Q: How does a nanobody grip a helical surface where long, charged side chains lie among aromatic and aliphatic ones? The target is a coil containing protein, and both chains are numbered sequentially, without antibody numbering.

Target: MEILSEEVLKRLELAEICKIRKALNKFIARLRREFRKYQCNKVDEKYYKKHLWYSTVVDQHINHKLRHSA

Starting nanobody: QVQLQESGGGLVQPGGSLRLSCAASGSTISGLLMGWYRQDPGKGRELVALITPFGFTFYAGSVKGRFTISRDNAKNTVYLEMSSLKPEDTAVYYCNAVRFSLTGDDEEFWGQGTQVTVSS

Co-folded model of the target and the binder:
């Protein structure tokens, strides 16, 4: 799944970034099932870990927009 | 520069319990993806558990329900609580931290490892 830059995330409207979060959650759930099934894959592991981390970045941007929405 | 130091390993009987600690220094862990890995000699490191900055967890199937990863950002420490230990859990356990970036290179840090031996 494409990982968006900080600049793009800052410019997105709340509704748009919430759609990204929903798609990202589904993608992570799919990666988690594949990773458990195969038990190892060095490339797939880092990819999974990066998306887990990316979900926290997306959440931080959502929280920021909720605190500062006009 | 993040430095990681594991502790809490040792010799334990099957069915026993251990708590591993990973103390971090040099930087806070609050934004880092933290994990525990284990390794038998001559083999690659196997992922055991992950915990995200917001506390979401992942476990390898072989340890799910028996192991618990947690983080205490105030103490800059990550834990692995291991219960119902089996001989198959015998390994060197390593703490891992990753500073991911949206645009730059990711940084990965490893501890020195702590030996866990499960033997009757």
């Amino acid at each position: 799944m494409e990982i968006l830059s900080e600049e793009v995330l800052k410019r997105l409207e709340l509704a748009e970034i919430c759609k990204i979060r929903k798609a990202l959650n589904k993608f992570i759930a799919r990666l988690r099932r594949e990773f458990r099934k195969y038990q190892c894959n060095k490339v797939d592991e880092k990819y999974y870990k990066k998306h887990l981390w990316y979900s926290t970045v997306v959440d931080q941007h959502i929280n920021h927009k909720l605190r500062h929405s006009a | 520069q993040v430095q990681l130091q594991e502790s809490g390993g040792g010799l334990v009987q099957p069915g026993g319990s251990l708590r591993l600690s990973c103390a971090a220094s040099g930087s806070t862990i609050s934004g880092l993806l933290m994990g525990w890995y284990r390794q038998d000699p001559g083999k690659g490191r196997e992922l055991v558990a992950l915990i995200t900055p917001f506390g979401f967890t992942f476990y390898a199937g072989s340890v799910k329900g028996r192991f618990t990863i947690s983080r205490d950002n105030a103490k800059n420490t990550v834990y692995l609580e291991m219960s119902s230990l089996k001989p198959e859990d015998t390994a060197v356990y390593y703490c891992n931290a990753v500073r991911f970036s949206l645009t730059g290179d990711d940084e990965e840090f490893w501890g020195q490892g702590t030996q866990v031996t499960v033997s009757s």

A: It has to pair charges and cover greasy patches at once. All structures and binding effects here are predictions from computer-modelled interfaces, not measurements. Each step edits the parent sequence, the best binder so far, and is compared with it.

Q: Is G31P+L50K predicted to enhance binding?

A: No, it reduces predicted binding sharply, and no reliable complex emerges. In the parent, G31 in CDR1 grazes target W53, and L50 in CDR2 rests on target Y48 and K49. A lysine beside K49 may be repelled, though proline could also distort CDR1.

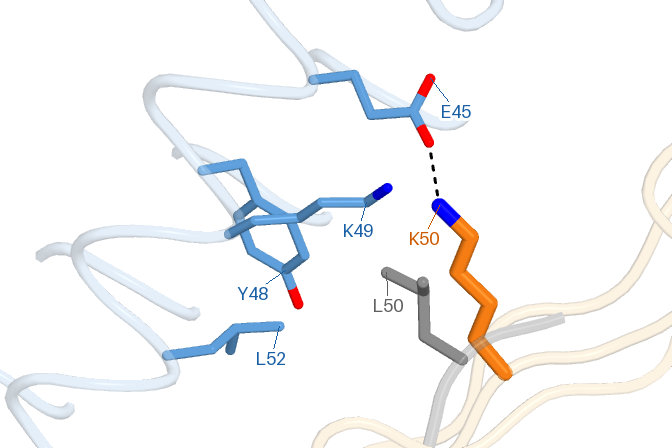
L50K near target E45, Y48, K49 and L52, with the old side chain gray, the new one orange and target residues blue. In every panel, a dashed line is a polar contact in that particular model; the text follows the consensus of the predictions, so the two can differ.

Q: Does F54N+F58I retain, exceed or fall short of the parent's predicted binding?

A: It far exceeds it and becomes the parent sequence. In CDR2, F54 lies against target T56, D59 and Q60, while N54 keeps only T56. F58 meets target R32, F35 and Y48, while I58 keeps only R32. Lost contacts don't explain a gain, though asparagine may suit that polar patch.

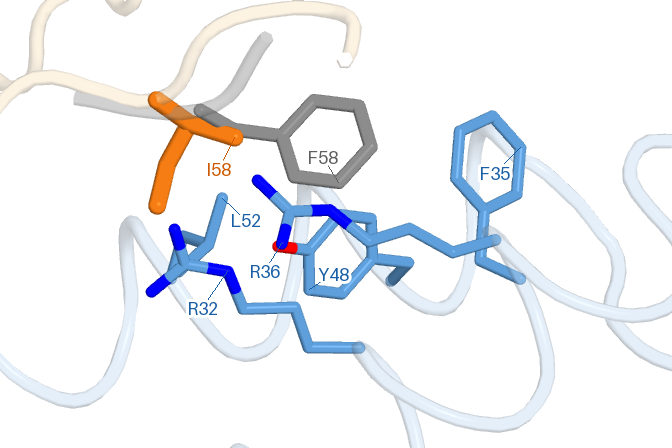
F58I near target R32, F35 and Y48.

Q: Up, down or flat: how does L50I+I58M affect modelled binding?

A: Flat, so the parent stays. I50 only brushes target K49 and L52, where leucine leans on K49, and M58 trades target R32 for Y48. Both swaps preserve hydrophobic character.

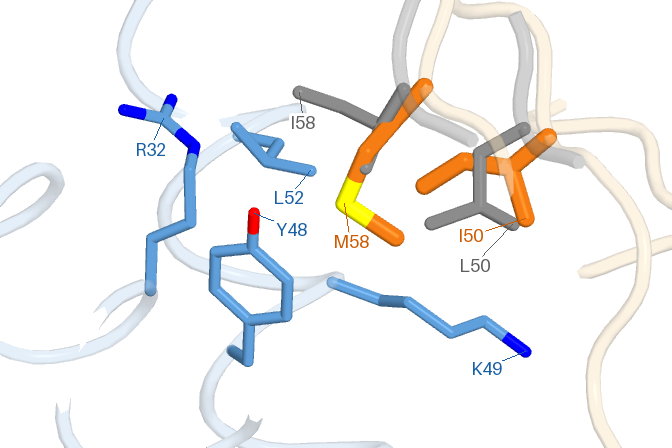
I58M and L50I near target R32, Y48, K49 and L52.

Q: Is L102V+E108D expected to be affinity-enhancing or affinity-reducing?

A: Expected to be reducing. In CDR3, L102 nestles against target E6, W53, Y54 and V57. The shorter valine keeps only W53 of these and meets target I3 and S5. D108 moves its salt bridge from target K49 to K46. Either loss of reach could matter.

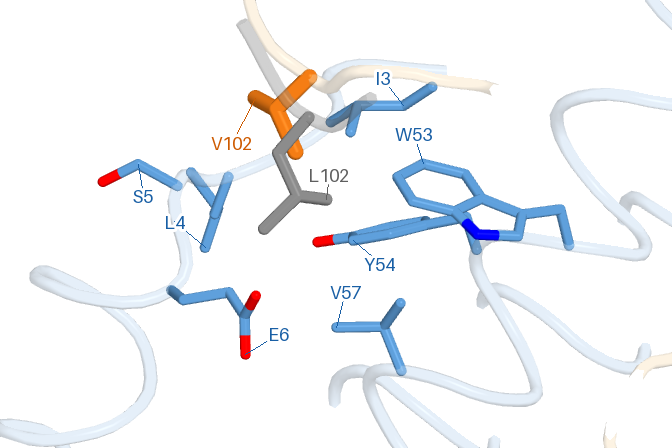
L102V near target I3, S5, W53 and Y54.

Q: Would you expect I58Y+Y59L+L102I to destabilise the complex?

A: Yes, it is likely destabilised. Y58 spreads across target R32, F35, R36 and Y48, and the binder's previously unengaged position 59 gains a backbone hydrogen bond to target R36. But I102 shifts just as valine does, suggesting that beta-branching fits poorly there.

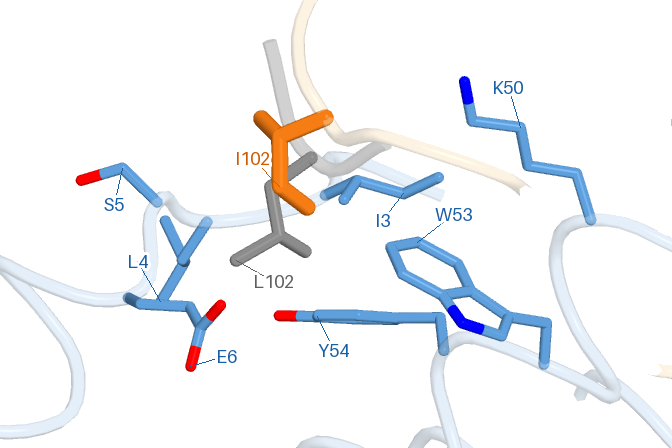
L102I near target I3, S5, W53 and Y54.

Q: Does T52N+L102A enhance predicted binding?

A: No, it reduces it greatly. In CDR2, N52 gives up threonine's contact with target T56 and hydrogen-bonds to the backbone of target L52. A102 hardly reaches target W53 or the N-terminal residues, so lost hydrophobic burial is a plausible cause.

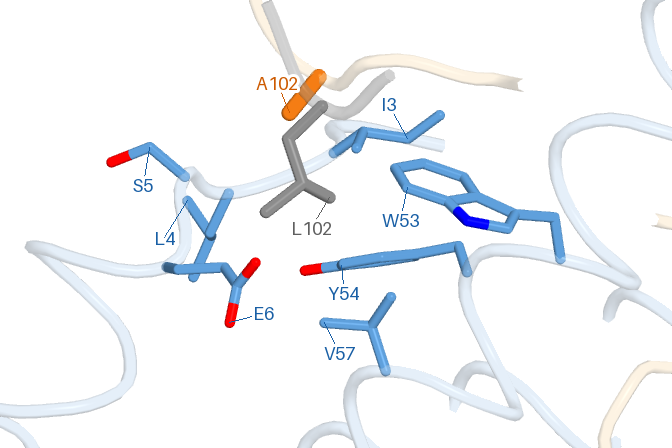
L102A near target E6, W53, Y54 and V57.

Q: Does N96E+L102W retain, exceed or fall short of the parent's modelled binding?

A: It falls far short. E96 in CDR3 turns a hydrogen bond with target K49 into a salt bridge, and W102 keeps leucine's partners while adding target I3, L4 and S5. These gains don't explain the drop. Burying an acid or accommodating the large ring may be costly.

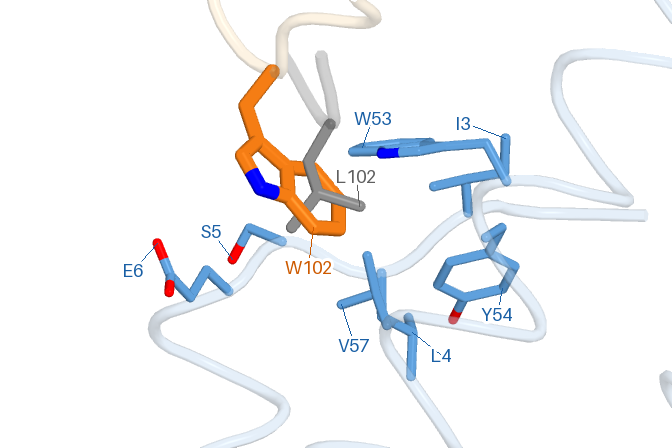
L102W near target I3, L4, W53 and Y54.

Q: Up, down or flat for the predicted binding of G31D+T52P?

A: Flat, and neither edit is kept. D31 skims target W53 just as glycine does, and P52 only lightly touches target L52 and T56. Threonine's hydroxyl appears dispensable.

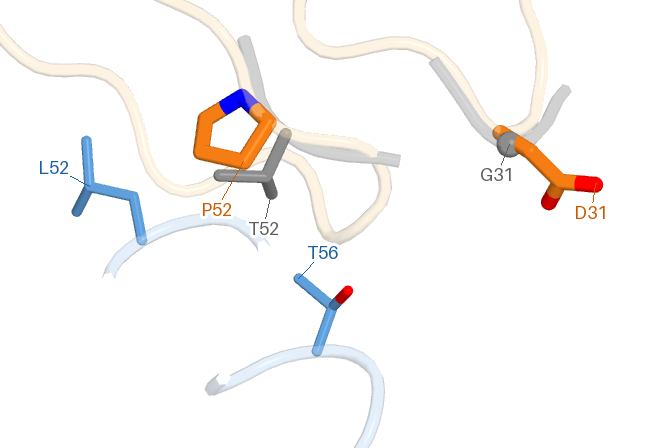
T52P and G31D, with target L52 and T56.

Q: Is G31L+Y59R+D106V expected to raise or lower affinity?

A: Expected to lower it steeply, with no dependable binding mode. Valine removes the salt bridge from D106 in CDR3 to target K50, R59 adds positive charge facing a basic target, and L31 adds bulk near target W53. Their effects cannot be separated.

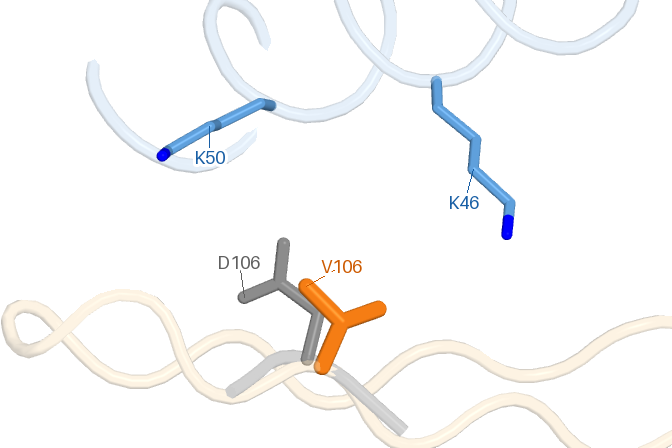
D106V near target K46 and K50.

Q: Would you expect L50E+N54R+F100V to destabilise the complex?

A: Yes, severely, and the prediction finds no convincing placement. The parent's F100, in CDR3, lies against target K46, K49, K50 and W53, a span valine probably cannot cover. Charges also replace the neutral side chains that touch target K49 and T56.

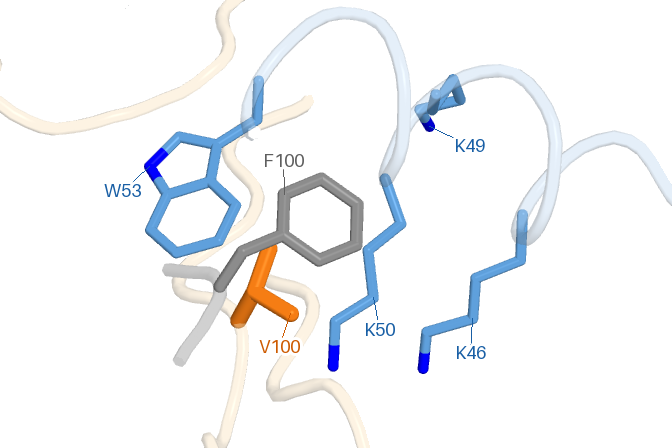
F100V laid onto the earlier design's pose, near target K46, K49, K50 and W53.

Q: Is L50M+N54Y predicted to enhance binding?

A: No, predicted binding collapses, leaving the pose uncertain. Methionine replaces a branched side chain against target K49 with a flexible one, and tyrosine returns a ring beside target T56. The earlier contacts don't explain so large a loss.

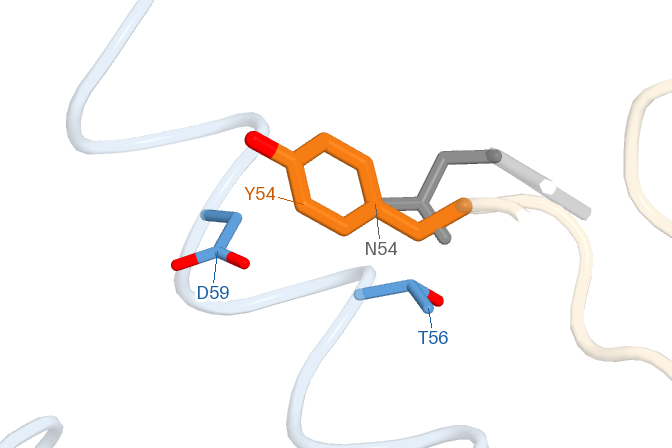
N54Y near target T56 and D59.

Q: Does L50S+F100L+T103N retain, exceed or fall short of the parent's predicted binding?

A: It falls well short, without a trustworthy pose. S50 and L100 both offer less hydrophobic surface around target K49, which may be the cause. The parent's T103, in CDR3, only glances off target S5.

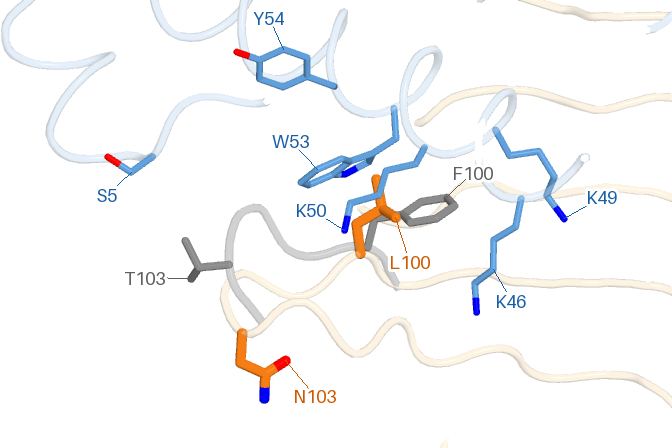
F100L and T103N laid onto the earlier design's pose, near target S5, K49, K50 and W53.

Q: Up, down or flat: what does T52N+N54L+I58M do to modelled binding?

A: Flat, so the parent stands. N52 hydrogen-bonds to target S55, T56 and the L52 backbone, L54 adds target D59, and M58 adds target Y48. Meanwhile L102 loses target V57. T52N being tolerated here points toward L102A as the earlier problem.

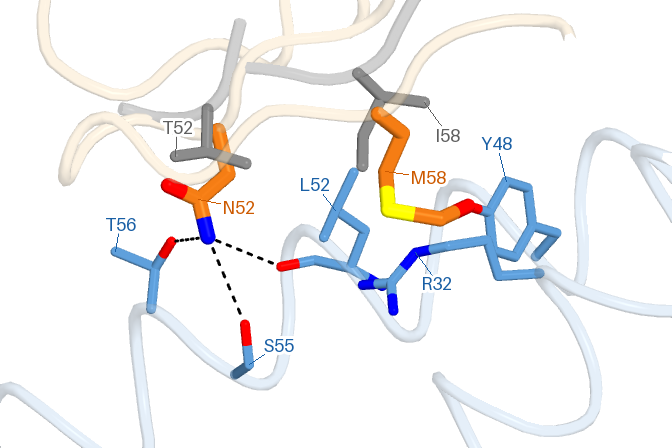
T52N and I58M near target R32, Y48, L52, S55 and T56.

Q: Is S101D+L102H expected to be affinity-enhancing or affinity-reducing?

A: Expected to be reducing. D101 in CDR3 preserves the backbone hydrogen bond to target K50. The more polar H102 leaves target W53, Y54 and V57 for I3, L4 and S5, probably uncovering the hydrophobic patch.

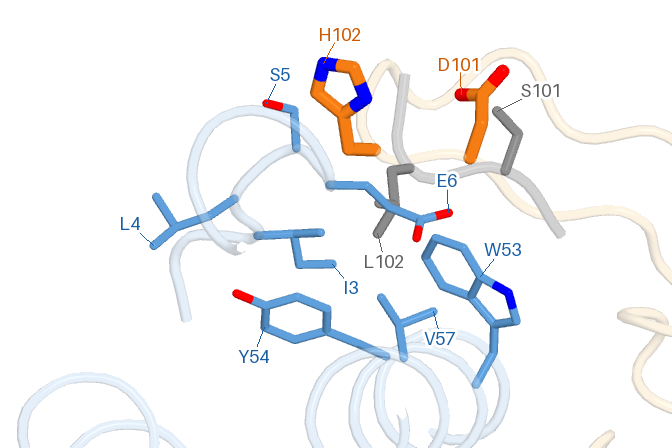
L102H and S101D, with target I3, L4, S5, W53 and Y54.

Q: Would you expect L33R+Y59K to destabilise the complex?

A: Yes, it is likely much less stable, and no clear pose forms. L33 in CDR1 sits against target K49, so arginine there could repel it. K59 adds further positive charge where tyrosine has no lasting contact.

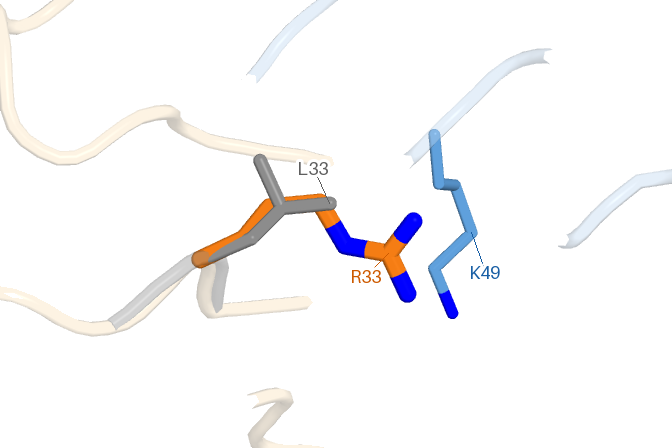
L33R laid onto the earlier design's pose, near target K49.

Q: Does T52A+I58M enhance predicted binding?

A: Yes, and it becomes the parent sequence. A52 moves from target T56 to L52, and M58 extends beyond target R32 to L31, F35 and L52. The binder's L33 and L50 also close on target L52. Since I58M appears in two flat steps, the small alanine may be what lets this hydrophobic cluster settle.

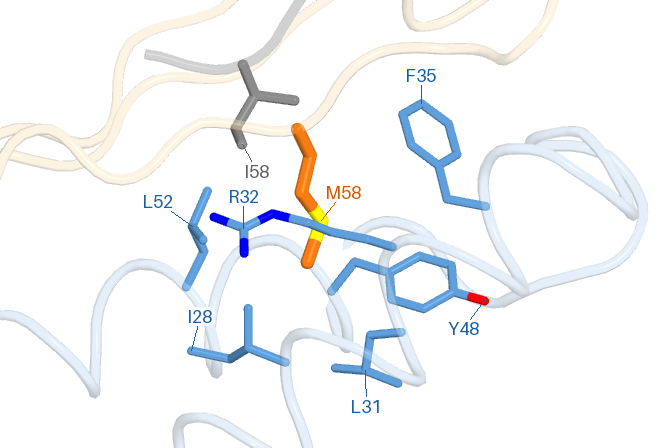
I58M near target L31, R32, F35 and L52.

Q: Does T28S+L50I+F56L retain, exceed or fall short of the parent's modelled binding?

A: It exceeds it, and all three edits are kept. Position 28 in CDR1 makes no persistent contact either way, and I50 keeps leucine's partners, target K49 and L52. In CDR2, F56 touches target R21, I28, L52 and S55, whereas L56 keeps only L52. A smaller side chain may fit more comfortably, but the contacts don't establish why.

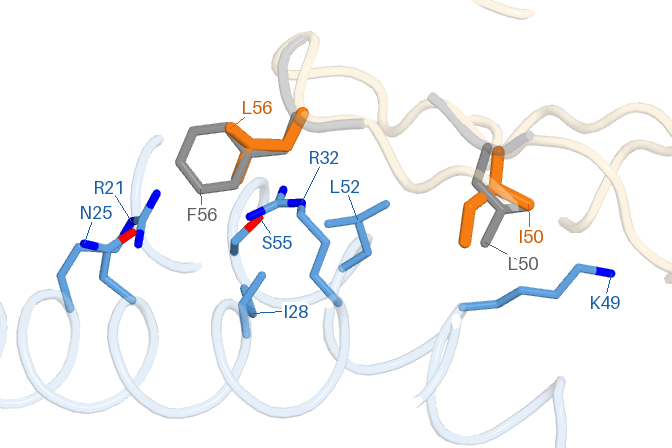
F56L and L50I near target R21, I28, K49, L52 and S55.

Q: Which design is best overall?

A: That one, carrying T28S+L50I+T52A+F54N+F56L+F58M, with a confidently modelled interface and far better predicted binding than the start.

Final nanobody: QVQLQESGGGLVQPGGSLRLSCAASGSSISGLLMGWYRQDPGKGRELVAIIAPNGLTMYAGSVKGRFTISRDNAKNTVYLEMSSLKPEDTAVYYCNAVRFSLTGDDEEFWGQGTQVTVSS

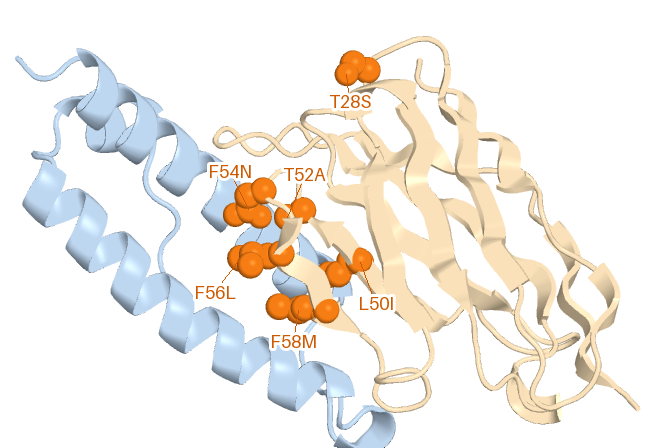
The final complex, with the target pale blue, the binder pale orange and side chains that differ from the start as orange spheres.

Q: What does this target want from a binder?

A: The predictions favor surrounding target K49 with both kinds of chemistry: binder L33, I50 and F100 provide hydrophobic cover, Y37 and N96 hydrogen-bond, and E108 supplies a salt bridge. Binder D106 pairs with target K46 and K50, and L102 covers target W53 and Y54.

In CDR2, they favor non-aromatic hydrophobic side chains around target L52, namely I50, A52, L56 and M58, with the methionine also reaching target L31, R32 and F35. Binder N54 suits the polar edge, hydrogen-bonding to target S55, T56 and D59.

Most edits come in groups, so blame is uncertain. Still, the predictions argue against adding positive charge, shrinking binder F100, replacing L102, or putting anything tried other than leucine or isoleucine at binder position 50. Extra contacts alone are no reason to choose a larger side chain.